# Tuning a nanobody against MraZ

The target is the transcriptional regulator MraZ from Cereibacter sphaeroides: MAEAFRGEYNQKVDAKARVSIPAPFRRVIEAGDPKFSGGRSSFVLVYGGDRSYVECYTISEMERIEERIRSLPMGTPKRRYLERNMITLALNMELDEDGRIVLPPKGREKLGISPDELKGGTEATFAGTLNKFQIWKADIYAAELAAEEEVLLPPGADMLSLLEETGL

The starting design is a nanobody (VHH): QVQLVETGGGLVQPGGSLKLSCAASGSTGRIALSGWYRQAPGKQRELVATMLSGGRTLSEDSVKGRFTISRDNAKNTVYLQMNSLKPEDTAVYYCNAVFFNSGGPRYWGQGTQVTVSS

Computed backbone of the complex, before any changes:
């Protein structure tokens, strides 16, 4: 019950690519780390797939995903794609004593954080989606939300109108 | 310097098809977001279709099933396949995009005319 990633948090990324994991997300990471006994917790950062963000999973959730991948027929295109994009293009991450990570170079490339933006400092958005969370460059996340809203809602429309069957 | 150039517009009969292209050039990063808009004479510019940063696409109800947005990342180019064209689709079509290396501002092309007429 308390093991779901919920909410959206903006966190500063410093010039050395350090970023704090939001406290609510740290608790979920710890709960999903079978070897956590106090101290530093771990999670998996996935930079595969054709997307502009990284997806992050608890150790336990990644183990469940791996089990499901292993159940696919060996050598099939679907299994090879998942192995490549979920397993090969992934990193084990460890939080430091202050609850921070260093965004790895492959993660920064995926998010589109340039060296100049890093030097001047930037922001990352952490977005919880139940059994995983995403990390985005904050301005790209904001632009995506704005683009999605523009398609779904006429200017000035109430968002709850989307619950109606005849909604636009 | 980023430039977006639309091509593929023209005159087509009702029921016909066109494929618009929007090529990004200059010192650009990857396209993070892209979209197609249209403006008919005397009307406000309206959204037609958008492709979100993860490749997910959304379209206006009036073009769903007829128009498809797609992307070729190797060419840094966005497409709009328009099928079953109707006279009310007549407009200037504009593409736009957000690039990773330029932050959040959208860049716009100059537009390409699409005319659907007998």
């Amino acid at each position: 019950m308390a093991e779901a990633f919920r909410g959206e948090y903006n966190q500063k990324v410093d010039a050395k690519a350090r970023v704090s994991i939001p406290a609510p997300f740290r608790r979920v990471i710890e709960a999903g780390d079978p070897k956590f006994s106090g101290g530093r917790s771990s999670f998996v950062l996935v930079y595969g797939g054709d997307r502009s963000y990284v997806e992050c999973y608890t150790i336990s959730e990644m183990e469940r995903i791996e089990e499901r991948i292993r159940s696919l027929p060996m050598g099939t295109p679907k299994r090879r794609y998942l192995e490549r994009n979920m397993i090969t293009l992934a990193l084990n991450m460890e939080l430091d004593e202050d609850g921070r990570i260093v965004l790895p170079p492959k993660g920064r490339e995926k998010l589109g954080i340039s060296p100049d933006e890093l030097k001047g400092g930037t922001e990352a958005t952490f977005a919880g989606t139940l059994n995983k969370f995403q990390i985005w460059k904050a301005d790209i996340y904001a632009a995506e939300l704005a683009a999605e809203e523009e398609v779904l809602l006429p200017p000035g429309a109430d968002m709850l109108s989307l619950l109606e069957e005849t909604g636009l | 310097q980023v430039q977006l150039v639309e091509t593929g517009g023209g005159l087509v009969q009702p029921g016909g098809s066109l494929k618009l292209s929007c090529a990004a050039s200059g010192s650009t990063g990857r396209i993070a977001l892209s979209g197609w808009y249209r403006q008919a004479p005397g009307k406000q510019r309206e959204l037609v279709a958008t492709m979100l940063s993860g490749g997910r696409t959304l379209s206006e109800d009036s073009v769903k099933g007829r128009f498809t947005i797609s992307r070729d990342n190797a060419k840094n180019t966005v497409y709009l396949q328009m099928n079953s064209l109707k006279p009310e689709d007549t407009a200037v079509y504009y593409c736009n995009a957000v690039f990773f290396n330029s932050g959040g501002p959208r860049y716009w092309g100059q537009g390409t005319q699409v005319t659907v007429s007998s």

All structures and outcomes here are computed predictions, and real binding may differ. Numbering is sequential along each chain and follows no antibody scheme.

The nanobody sits along an acidic target helix. In CDR1, Ala32 and Leu33 rest on target Ile140, Ala143 and Glu144. In CDR2, Leu52 lies across target Glu144, Ala147 and Glu148, and Arg56 forms a salt bridge with the last of these. Framework Tyr37 and Leu47 cover target Glu150, while Arg71 pairs with target Asp50. In CDR3, Phe100 nestles among target Ser52, Leu111, Gly112 and Ile140. This design is the first lead, and each mutant is built on and compared with the current lead.

Mutant 1. Leu33Ile/Asn101Asp seems, in the model, to bind more strongly than the starting design, and both swaps are kept. Ile33 touches target Ala143 and Glu144, as leucine did. Asn101 had no steady partner, whereas Asp101 grazes the oppositely charged target Lys137. Binder Arg30 loses a hydrogen bond to the backbone of target Lys110. Either swap could be responsible for the gain.

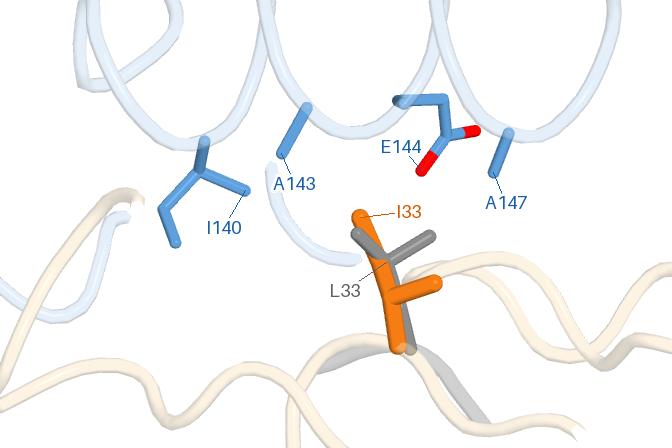
Leu33Ile (old side chain gray, new orange) with target Ile140, Ala143, Glu144 and Ala147 (blue). Each close-up shows one of several predicted models, with close polar atoms joined by dashes; only those that persist from model to model count as bonds in the text.

Mutant 2. As I read the prediction, Phe99Ile is a loss for binding. In CDR3, Phe99 only brushes target Ile140, and isoleucine makes no lasting contact. So faint a contact explains little, though the ring may help shape the loop.

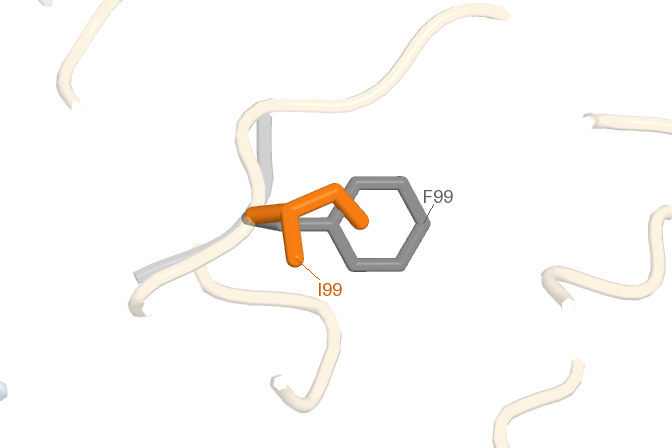
Phe99Ile, with no target residue close enough to draw.

Mutant 3. Leu52Val/Ser53Gln goes down as probably a far worse binder, by prediction. In the current lead, Leu52 lies against target Glu144 and Glu148, and Ser53 hydrogen-bonds to target Ser52 and Glu144. The mutant cannot be placed reliably. Shortening one CDR2 side chain while lengthening its neighbor may spoil a close fit.

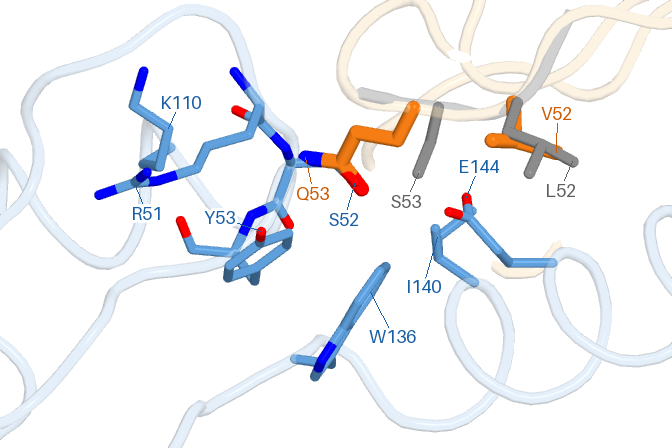
Leu52Val/Ser53Gln overlaid on the earlier pose, near target Ser52, Tyr53, Trp136 and Glu144.

Mutant 4. If Phe100Asn is applied, binding is expected to go up, so the swap is kept. Asn100 gives up the ring's packing on target Ser52, Leu111 and Ile140, but still touches target Gly112 and hydrogen-bonds through its backbone to target Lys137. Binder Arg30 gains a salt bridge to target Asp50, though it also nears the like-charged target Lys110. A compact amide may suit the exposed backbone here better than a ring.

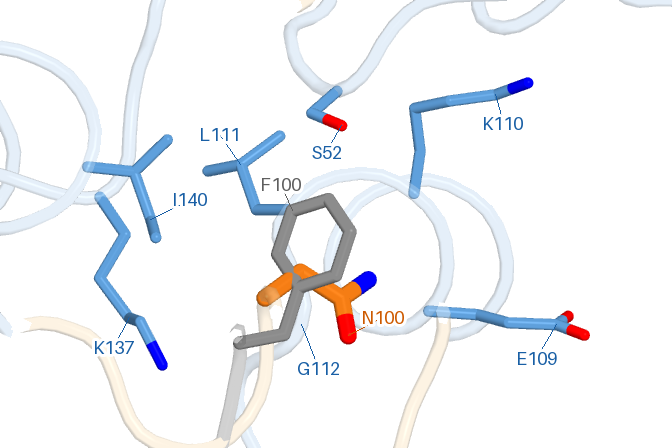
Phe100Asn with target Glu109, Lys110, Gly112 and Lys137.

Mutant 5. After Asn100Ser, the predicted affinity is lower. The backbone bond to target Lys137 survives, but the contact with target Gly112 goes. Serine is polar too, yet probably too short to fill the site.

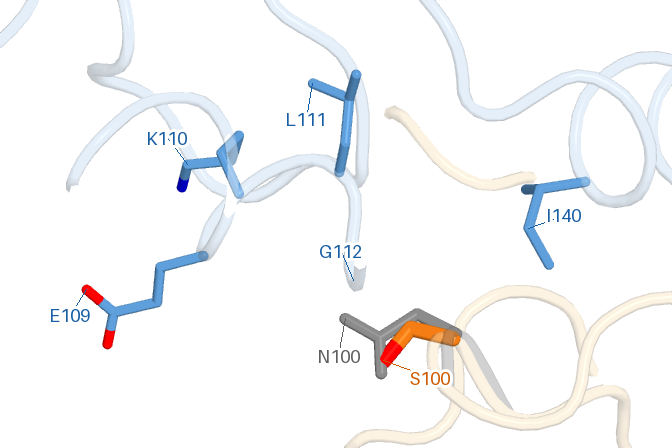
Asn100Ser with target Glu109, Lys110, Leu111 and Gly112.

Mutant 6. The Arg106Met mutant appears, as modelled, to bind less strongly than the current lead. In CDR3, Arg106 only skims target Ala147, and methionine finds no steady partner. Binder Thr50 also loses touch with target Val151. The arginine's charge may matter near this acidic helix, even without close contact.

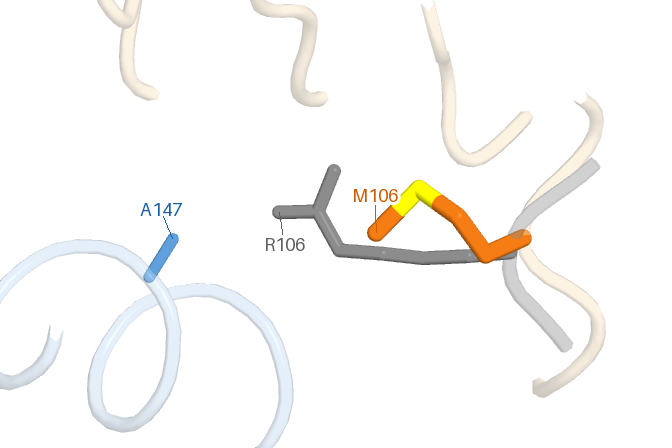
Arg106Met with target Ala147.

Mutant 7. I see Arg106Thr as a large predicted loss for binding. Arginine's light touch on target Ala147 cannot be compared with new contacts, because the mutant has no dependable pose. The charge is again removed, and a short, branched side chain might also disturb the loop.

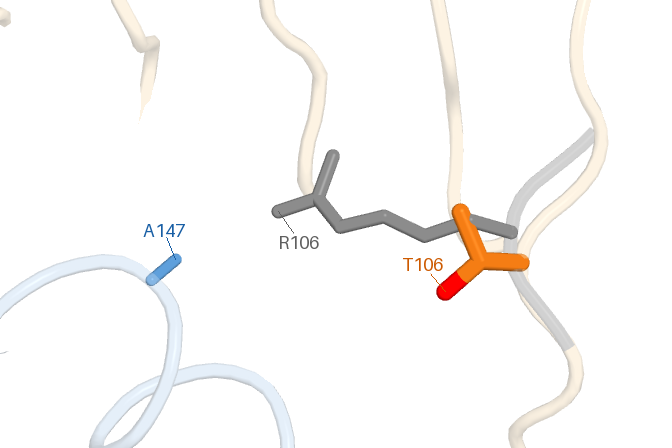
Arg106Thr with target Ala147.

Mutant 8. For Asn100Met/Arg106Leu, the computed verdict is probably a worse binder. Met100 keeps asparagine's contacts and adds target Ser52 and Leu111, much like the original phenylalanine. Leu106 loses the touch on target Ala147, and binder Arg30 loses its bridge to target Asp50. The missing charge at 106 could be enough to explain this, so methionine's own effect is unknown.

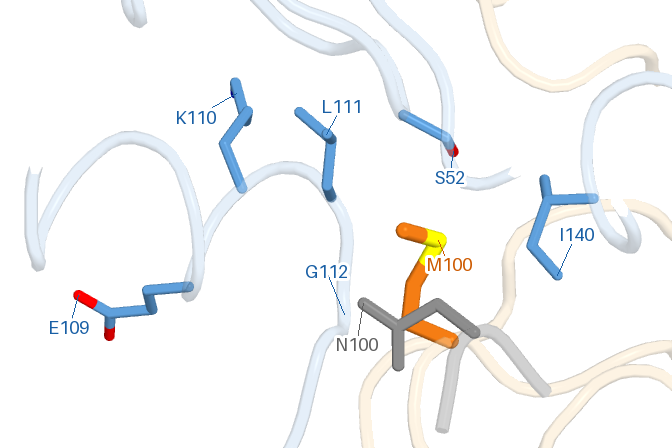
Asn100Met with target Ser52, Leu111, Gly112 and Ile140.

Mutant 9. With Arg106Tyr in place, binding is expected to fall sharply. Tyrosine grazes target Ala143 as well as Ala147, a difference too small to explain the drop. It is, however, another uncharged replacement.

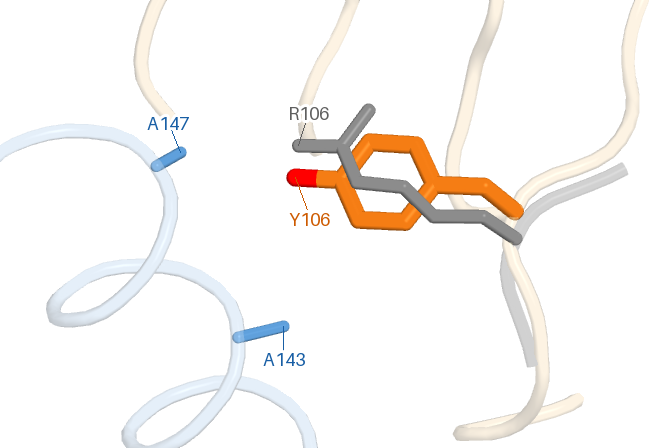
Arg106Tyr with target Ala143 and Ala147.

Mutant 10. After Gly103Arg, the computed affinity is higher, and this becomes the current lead. Glycine only brushed target Asp139 and Ile140. Arginine reaches from CDR3 to form salt bridges with target Glu117 and Asp139, plus a hydrogen bond to the backbone of target Gly121. The backbone of binder Ser102 also bonds to target Lys137. Pairing with these acids plausibly outweighs the loss of binder Arg30's bridge to target Asp50.

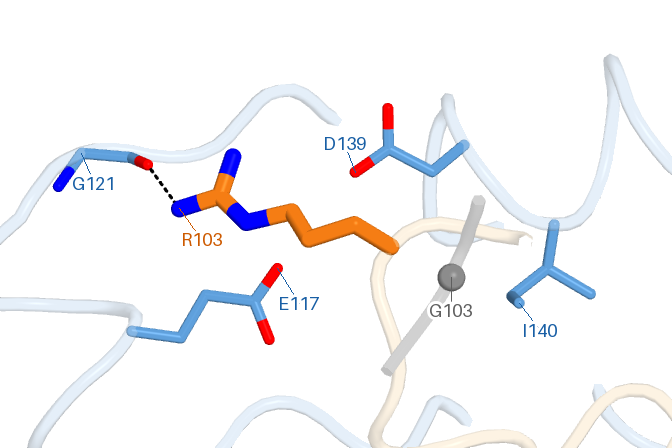
Gly103Arg with target Glu117, Gly121, Asp139 and Ile140.

Mutant 11. Leu58Met/Ser102Gln seems to bind less strongly than the current lead in the prediction. In CDR2, Met58 keeps target Val151 but trades target Glu148 for Leu152. Gln102 loses serine's backbone bond to target Lys137, and neighboring Arg103 loses its bridge to target Asp139. The disturbed CDR3 is a plausible cause, although neither swap is tested alone.

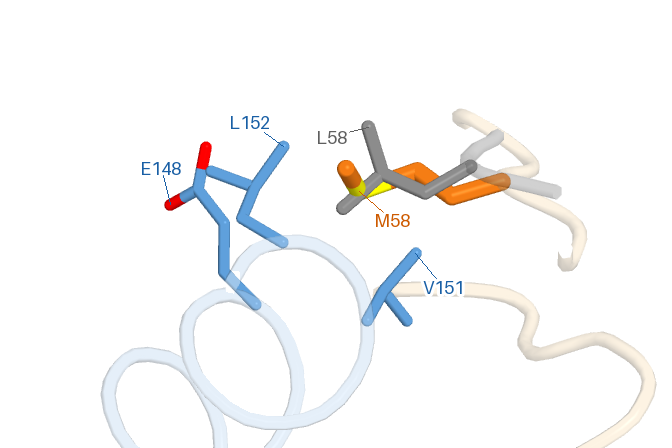
Leu58Met with target Glu148, Val151 and Leu152.

Mutant 12. To my eye, Ser53Asn is a non-event for modelled binding. Like serine, asparagine engages target Ser52, Tyr53, Trp136 and Glu144, now with extra packing, and binder Arg56 gains a bridge to target Glu144. The added contacts bring no clear benefit, so serine stays.

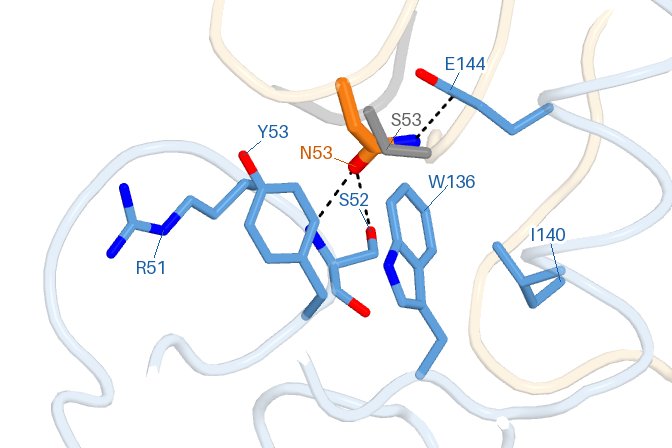
Ser53Asn with target Ser52, Tyr53, Trp136 and Glu144.

Mutant 13. Ile33Arg/Gly54Leu is marked by the prediction as probably a much worse binder. Ile33 rests on target Ala143 and Glu144, while Gly54 in CDR2 skims the target loop around Asp50. The mutant settles into no convincing position. Either larger side chain might crowd the interface.

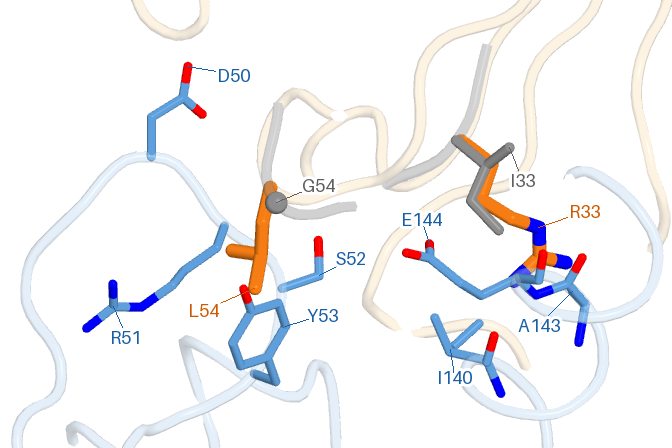
Ile33Arg/Gly54Leu overlaid on the earlier pose, near target Asp50, Tyr53, Ala143 and Glu144.

Mutant 14. If Leu52Glu/Asp101Thr is applied, predicted binding drops steeply. Leu52 covers target Glu144, Ala147 and Glu148, while Asp101 lightly touches target Gly112, Glu117 and Lys137. No trustworthy pose emerges for the mutant. Placing an acid among the target's glutamates could cause repulsion, but the threonine may contribute too.

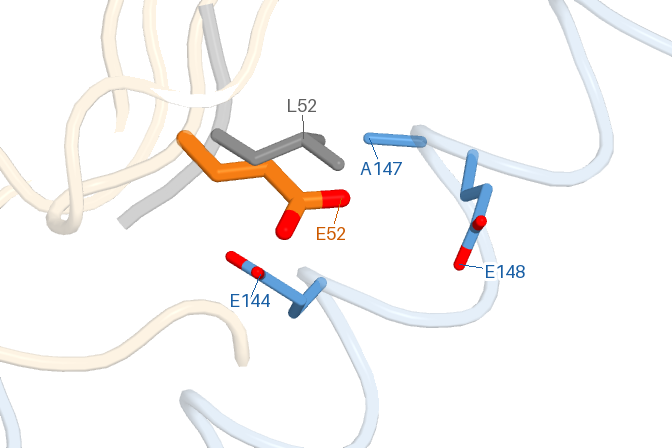
Leu52Glu overlaid on the earlier pose, near target Glu144, Ala147 and Glu148.

Mutant 15. After Arg106Lys, the predicted affinity is about the same, and arginine stays. Lysine exchanges the faint contact with target Ala147 for a salt bridge to target Glu150. Of the replacements tried here, it alone keeps the charge and holds level, which suggests that positive charge is what counts.

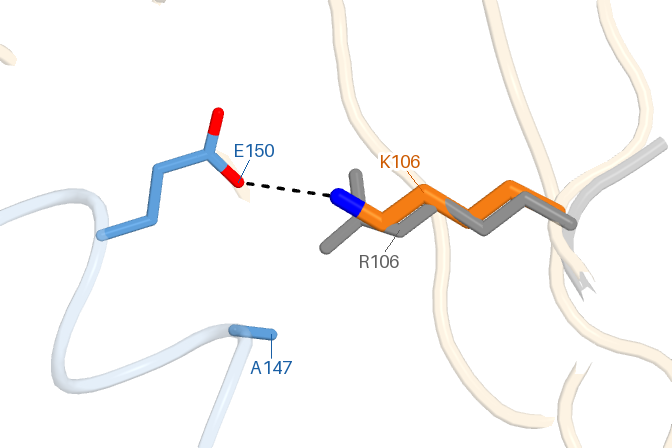
Arg106Lys with target Ala147 and Glu150.

Mutant 16. The Pro105Gln mutant appears in the model to bind more strongly than the current lead, and replaces it. Neither residue makes steady contact with the target, and binder Arg103 loses its bond to target Gly121, so the contacts do not explain the gain. Removing proline's backbone constraint may let CDR3 settle more comfortably.

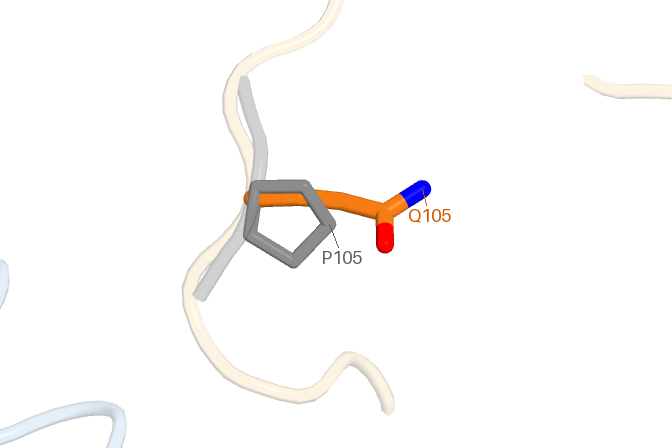
Pro105Gln, with no target residue close enough to draw.

Mutant 17. I read Ala32Leu as a large loss for predicted binding. Leucine presses against target Ser52 and Ile140, which alanine only grazed. Binder Ser53 gains a hydrogen bond to target Ser52 but loses its packing on target Tyr53 and Trp136, and binder Asn100 loses a bond to the backbone of target Lys110. The extra bulk probably displaces the neighboring loops.

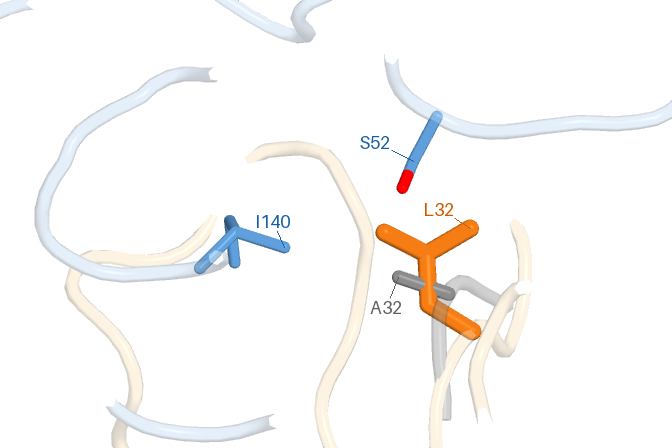
Ala32Leu with target Ser52 and Ile140.

Mutant 18. Thr50Ile goes down as probably a neutral change in computed binding. At this CDR2 position, isoleucine keeps threonine's contact with target Val151 and adds target Ala147. The site seems to accept either branched side chain, and threonine stays.

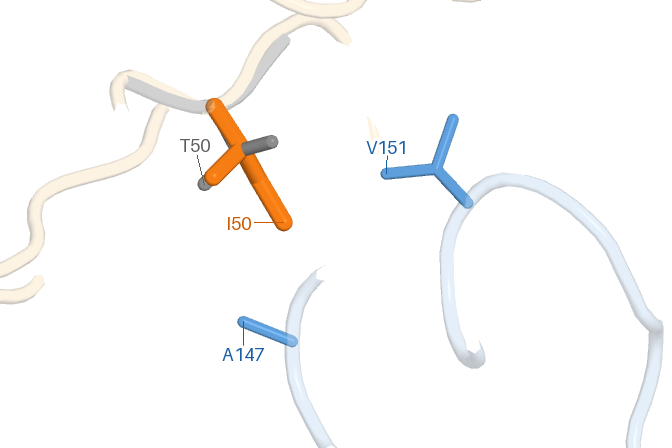
Thr50Ile with target Ala147 and Val151.

The best design is mutant 16, which carries Leu33Ile/Phe100Asn/Asn101Asp/Gly103Arg/Pro105Gln. It is predicted to bind far better than the start, with a confidently modelled interface.

Its sequence is: QVQLVETGGGLVQPGGSLKLSCAASGSTGRIAISGWYRQAPGKQRELVATMLSGGRTLSEDSVKGRFTISRDNAKNTVYLQMNSLKPEDTAVYYCNAVFNDSRGQRYWGQGTQVTVSS

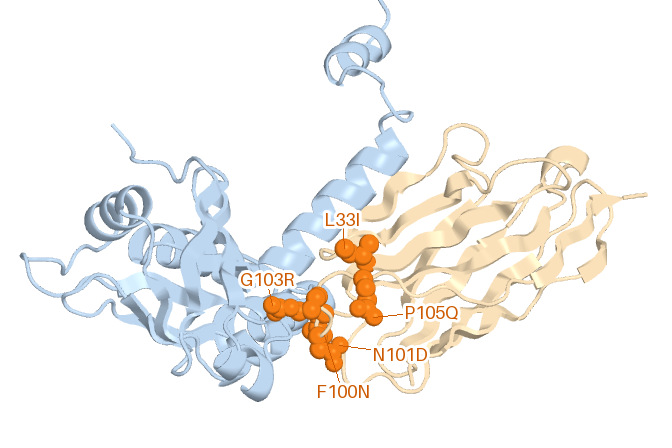
The final complex, with the target pale blue, the binder pale orange and side chains that differ from the start as orange spheres.

Against MraZ, the predictions favor nonpolar packing along the target helix, surrounded by positive charge. Binder Ile33, Leu47, Leu52 and Leu58 supply the packing, and Tyr37 hydrogen-bonds to target Glu150. Binder Arg56, Arg71 and Arg106 pair with target Glu148, Asp50 and Glu150 respectively, while Arg103 spans target Glu117 and Asp139. Lysine serves about as well at binder position 106.

Beside the target's loops, they favor compact polar side chains on the binder: serine or asparagine at 53, and asparagine at 100, which in the final model bonds to the backbone of target Glu109 and Lys110. They also prefer phenylalanine to isoleucine at 99 and glutamine to proline at 105, despite little or no contact.

The predictions argue against an uncharged residue at binder position 106 and added bulk at 32. Less certainly, because the swaps come in pairs, they discourage replacing binder Leu52 or Ser102, or enlarging positions 33 and 54.